Q: The target is an ABC transporter ATPase from Bacteroidota: MSRVWAYIISKNLSTEELNSLKQAGINFVTGWTAHEQQLTASFEIFKDKIIIVKVNEDVTGASGCSIDKLTRFIKDAEKQFSIELLNRLLVAYKNNDDVEIVHSSKIKELLSENKISENTSVYNTSILTQSELNNWEQPLKETWLNKYLVKSN

The starting binder is: MITLDEAGEIAYEMLKRVLEEGREDKETFYKYMEELKEELKEIAKEFDEDDKEEFAEMVRMDGRFLLQHIDFDEELFLAVLEAILKEVKQ

Folding the sequences together gives this model.
Amino acid sequence: MSRVWAYIISKNLSTEELNSLKQAGINFVTGWTAHEQQLTASFEIFKDKIIIVKVNEDVTGASGCSIDKLTRFIKDAEKQFSIELLNRLLVAYKNNDDVEIVHSSKIKELLSENKISENTSVYNTSILTQSELNNWEQPLKETWLNKYLVKSN
Amino acid sequence: MITLDEAGEIAYEMLKRVLEEGREDKETFYKYMEELKEELKEIAKEFDEDDKEEFAEMVRMDGRFLLQHIDFDEELFLAVLEAILKEVKQ
Repeated sequence: MSRVWAYIISKNLSTEELNSLKQAGINFVTGWTAHEQQLTASFEIFKDKIIIVKVNEDVTGASGCSIDKLTRFIKDAEKQFSIELLNRLLVAYKNNDDVEIVHSSKIKELLSENKISENTSVYNTSILTQSELNNWEQPLKETWLNKYLVKSN
Repeated sequence: MITLDEAGEIAYEMLKRVLEEGREDKETFYKYMEELKEELKEIAKEFDEDDKEEFAEMVRMDGRFLLQHIDFDEELFLAVLEAILKEVKQ
């Protein structure tokens, strides 16, 4: 069973910045340990917008120390690239073949302008497992963003 | 008047401080959890029953988010948080 972390990248990065971030992430997971044991881990960037980190816990499980190391890497990446990676109010939604990132404060406006709807696919980044990642696309109405929908009168 | 979004921001920052500063010291943890409880109860006075439920759910989600990224005694934190959320919804 794999443990999963997802981090929405707050702004569009250039190809050069994305390549640097990917390399930094690969370097991090290559040296990532728990209790001095190498974790079987991966780092990828989904659609250039969402960092996905995985650990295969069937081999060696993540520890509190190893989780702190990941968080430190993420905070260092925030500084290096001048981005936010730990902003729970960022929303990733599907727009045709693309992923769009917006702050949740824009959702009501986008709904009123019909740029998104209650059925727009939103990526649930508050996931912990591969099983949850496999099903992370959800209609907006079935997510915490449902509160931005106009009530029926 | 405070919105659910504004309330959520206050709660999130308080939760973050509890976990970051309480992970090394149990007295600090319980002190900040009491401060959290009192603040959330005061905020929730402005909410109807539906908004109280939504607020509690947002706080629970934020607690889970923070536990992914801050090493802490998960069982202890969630137990105390759930007790607080029950009071907030009253």

A: All structures and binding changes here are computed, not measured.

Q: Binder M58 grazes target K147, and binder D62 forms a salt bridge with target R88. Does M58S/D62V hurt binding?

A: Yes, predicted binding suffers, and no reliable pose emerges. Losing the charge pair may matter, though the two substitutions cannot be separated.

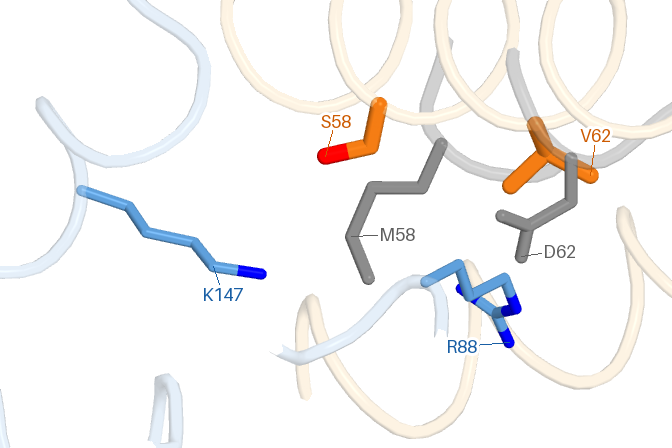
M58S/D62V near target R88 and K147, with old side chains gray, new ones orange and target residues blue. Dashes in these pictures mark polar contacts in a single prediction; the text counts only contacts that most of the models share.

Q: Binder loop residue D71 rests against target G64. Is D71T stronger or weaker than the parent?

A: Neither, it is predicted to be about on par. Threonine keeps that contact, suggesting the charge is dispensable.

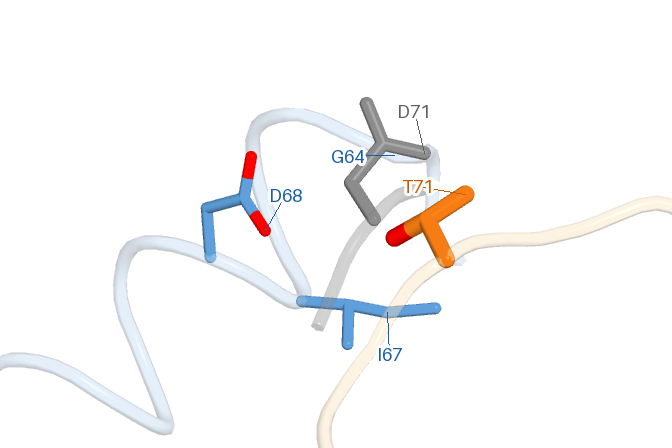
D71T beside target G64, I67 and D68.

Q: In binder helix 1, G8 brushes target R88, while E9 pairs with its charge and Y12 lies against it. Which way does G8W/E9Y/Y12K push binding?

A: Sharply downward in the prediction, with no dependable pose. Added bulk and a more positive surface plausibly suit the arginine poorly.

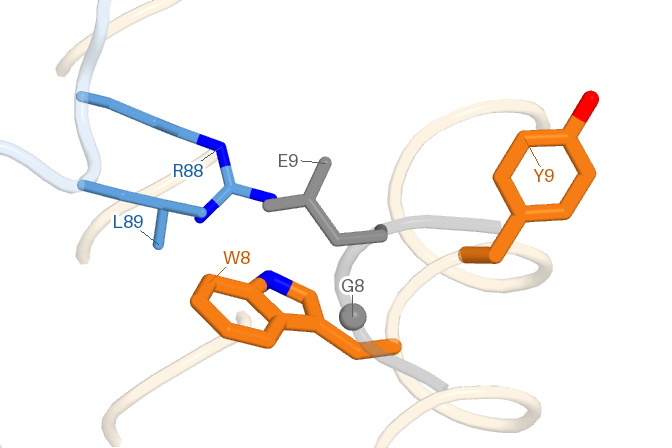
G8W and E9Y near target R88 and L89.

Q: Does Y12Q alone, replacing that ring against target R88, hurt?

A: Yes, modelled binding weakens. The placement is uncertain, but glutamine probably cannot replace an aromatic face against arginine's flat, charged group.

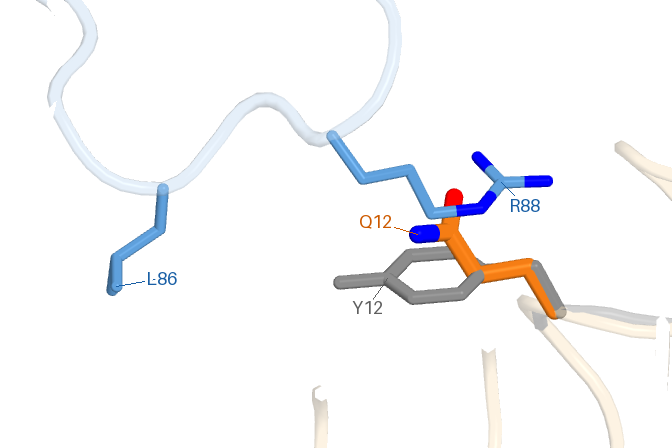
Y12Q overlaid on the parent's pose, with target L86 and R88.

Q: F65, in binder helix 3, touches target L86 and R88. Is F65I stronger or weaker?

A: About level, by prediction. Isoleucine keeps target R88 and trades L86 for S126, so a smaller hydrophobic side chain seems adequate.

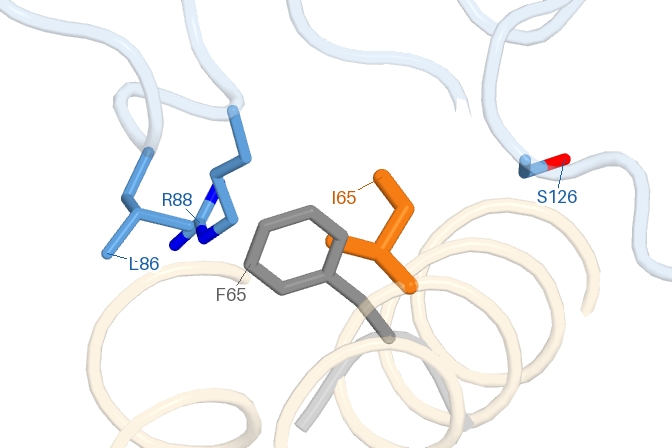
F65I among target L86, R88 and S126.

Q: Where does D62R/F65W send binding, changing both of those helix 3 contacts with target R88?

A: Far downward, computationally, leaving no trustworthy pose. The new arginine may repel target R88, and tryptophan may crowd it.

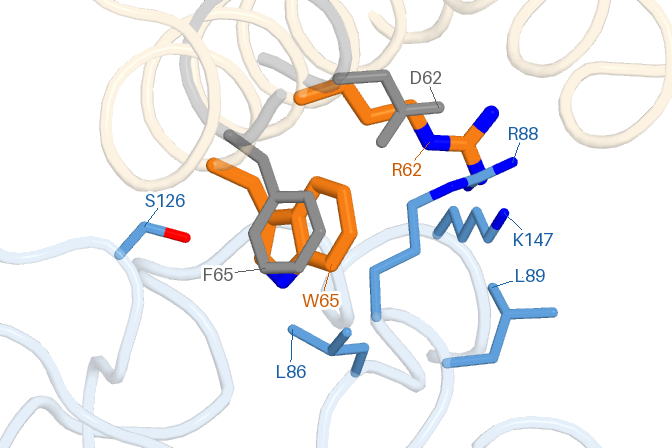
D62R/F65W with target L86, R88, L89, S126 and K147.

Q: H69, in binder helix 3, sits against target Y7 and L86. Before I order H69Q, does it hurt?

A: No, it is predicted to help greatly, and this variant becomes the parent. Q69 keeps target L86, leaves Y7 and gains a backbone hydrogen bond to T71. Elsewhere, binder E54 and E57 gain contacts with target N146 and W144, respectively. Flexible glutamine may let the whole helix settle better.

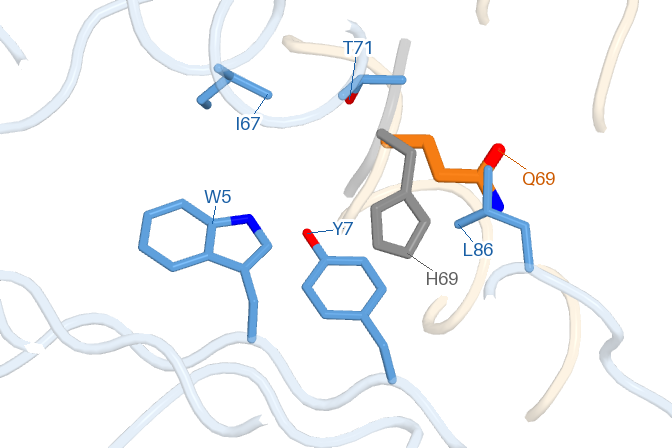
H69Q with target W5, Y7, I67, T71 and L86.

Q: Binder D5, R23 and D62 form salt bridges with target K147, D68 and R88, respectively. Is D5Y/R23Y/D62H stronger or weaker?

A: Weaker, as modelled. Y5 meets target L89, Y23 has no stable partner, and H62 touches and hydrogen-bonds to target R88. These contacts apparently cannot make up for the lost charge pairs.

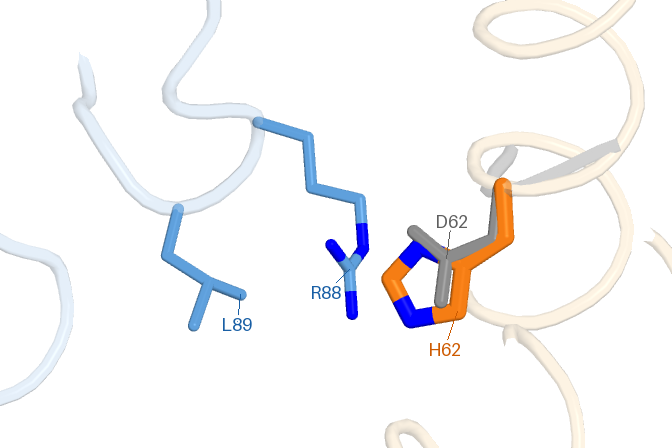
D62H beside target R88 and L89.

Q: In binder helix 3, D51 has no lasting contact, while E57 and M61 lean on target W144. Which way does D51E/E57K/M61N move binding?

A: Upward in the prediction, making this the parent. K57 and N61 both keep target W144, N61 adds a hydrogen bond to target S126, and E51 stays free. That bond may explain the gain, but no substitution is isolated.

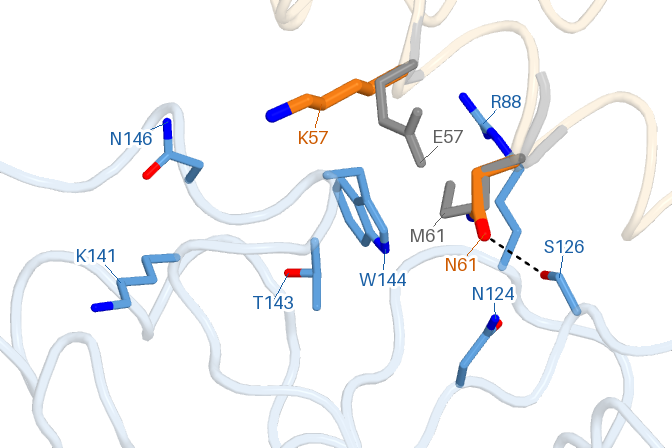
E57K and M61N near target S126, T143, W144 and N146.

Q: Binder Y12 still lies against target R88. Does Y12E hurt?

A: Yes, predicted binding suffers badly, although glutamate touches R88 and forms a salt bridge with it. Binder L67 also loses target R3 and L128. Together with Y12Q, this suggests the ring matters more here than a complementary charge.

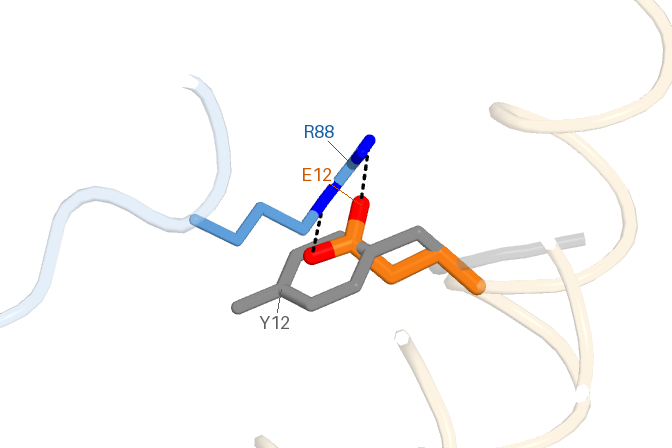
Y12E beside target R88.

Q: Binder E9 pairs with target R88, and binder Q69 contacts target T71 and L86. Is E9W/Q69F stronger or weaker?

A: Much weaker, by prediction. W9 gives up the salt bridge and meets target L89, while F69 keeps glutamine's contacts and also presses on target T71. The lost charge pair is a likely cause, though a ring at 69 may contribute.

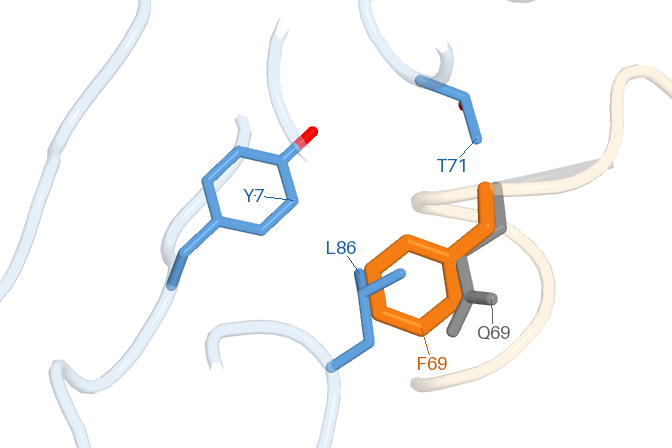
Q69F among target Y7, T71 and L86.

Q: D50, in binder helix 3, forms a salt bridge with target K151. Where does D50E push binding?

A: Nowhere much; computed binding stays put. The longer acid keeps the bridge, which probably tolerates either reach.

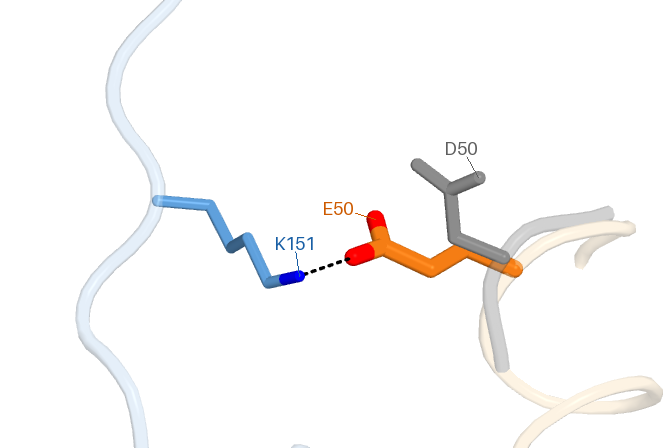
D50E beside target K151.

Q: Binder R64, on the same helix, touches target S126, hydrogen-bonds to its backbone and pairs with target E132. Does R64V hurt?

A: No, it is predicted to be essentially neutral. Valine nestles against target S126, I127 and L128, perhaps offsetting the lost polar bonds with hydrophobic contact.

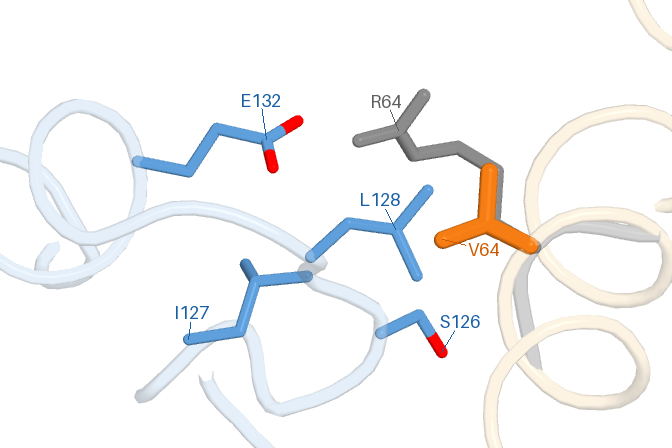
R64V with target S126, I127, L128 and E132.

Q: Binder E54 contacts target N146 and K147, and L67 contacts target R3 and L128. Binder Q68 lies against target W5 and makes hydrogen bonds involving backbone with target W5, T125 and I127. Is E54H/L67Q/Q68Y stronger or weaker?

A: Far weaker in the model, with no credible pose. Tyrosine may disrupt glutamine's hydrogen bonds, but any of the three could contribute.

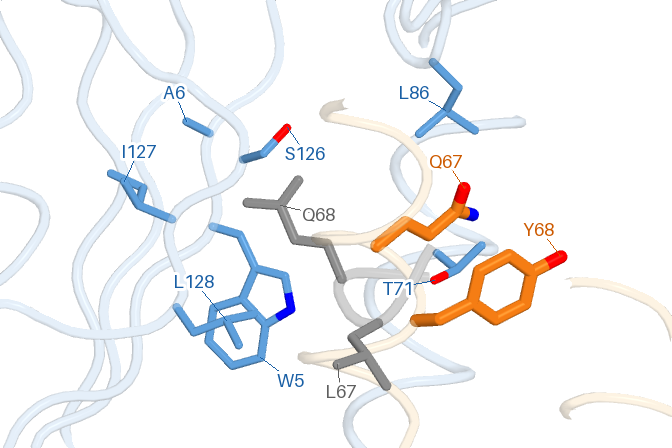
L67Q and Q68Y overlaid on the parent's pose, near target W5, I127 and L128.

Q: Binder E9 pairs with target R88, loop residue D48 has no steady partner, and R64 holds target S126 and E132. Which way does E9I/D48Y/R64L push binding?

A: Downward, as predicted. I9 only skims target R88, Y48 remains unengaged, and L64 just rests on target S126. Since position 64 tolerates valine, losing the acid at 9 is the likelier cause.

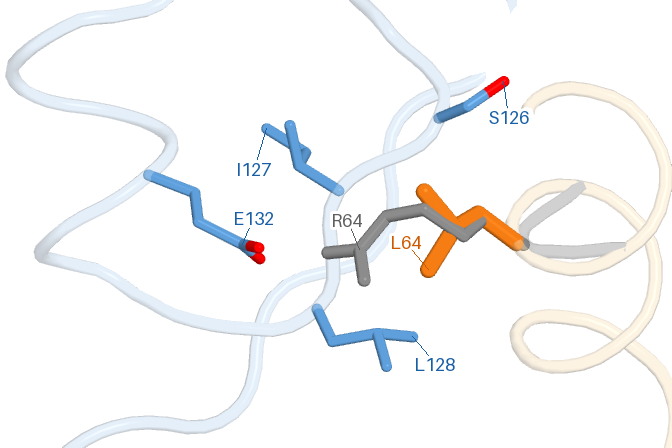
R64L with target S126, I127, L128 and E132.

Q: Binder E54 hydrogen-bonds to target N146 and touches target K147, while E74, in binder helix 4, forms a salt bridge with target R3. Does E54A/E74Q hurt?

A: No, predicted binding improves, and both are kept. A54 fits against target N146 and K147, Q74 meets target L128, and binder K57 shifts from target W144 to E142, T143 and N146. A closer fit may outweigh the lost polar bonds, including binder R23's bridge to target D68, though neither substitution can take sole credit.

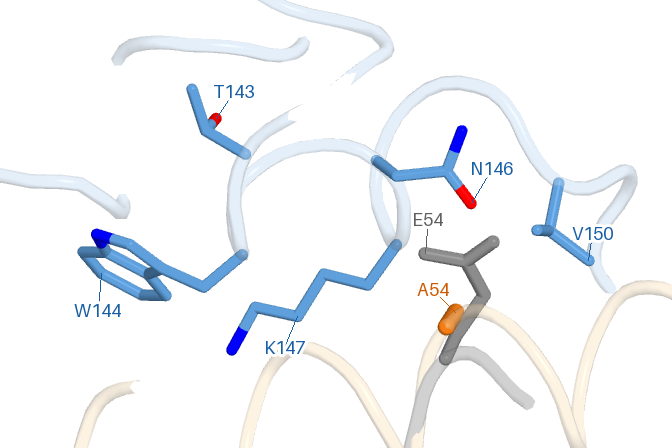
E54A among target T143, W144, N146, K147 and V150.

Q: Which design is best overall?

A: The one carrying D51E/E54A/E57K/M61N/H69Q/E74Q, with a confidently modelled interface and far better predicted binding than the start: MITLDEAGEIAYEMLKRVLEEGREDKETFYKYMEELKEELKEIAKEFDEDEKEAFAKMVRNDGRFLLQQIDFDQELFLAVLEAILKEVKQ

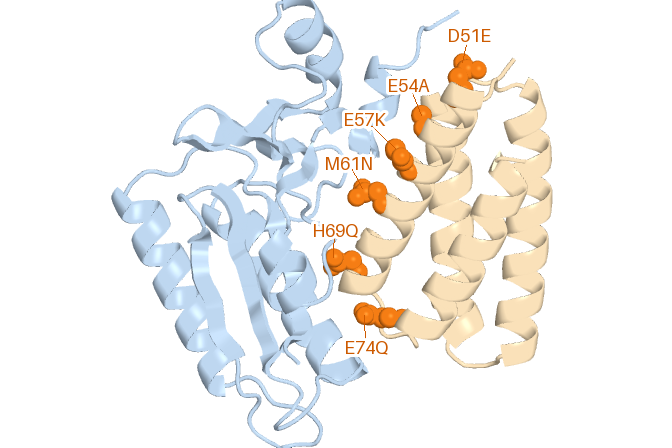
The final complex, with the target pale blue, the binder pale orange and side chains that differ from the start as orange spheres.

Q: What does this target want from a binder?

A: The predictions favor surrounding target R88 with acids at binder positions 9 and 62, tyrosine at 12, and phenylalanine or isoleucine at 65. Glutamine at 69, beside target T71 and L86, gives the clearest single gain. On evidence from combined substitutions, they also favor hydrogen-bonding amides at 61 and 68 facing the target loop around S126, a small residue at 54, and glutamine at 74. Binder positions 50, 64 and 71 each tolerate some change.

They argue against replacing binder Y12 with glutamine or glutamate, and against combinations that strip the acids from around target R88 or bring extra bulk and positive charge near it.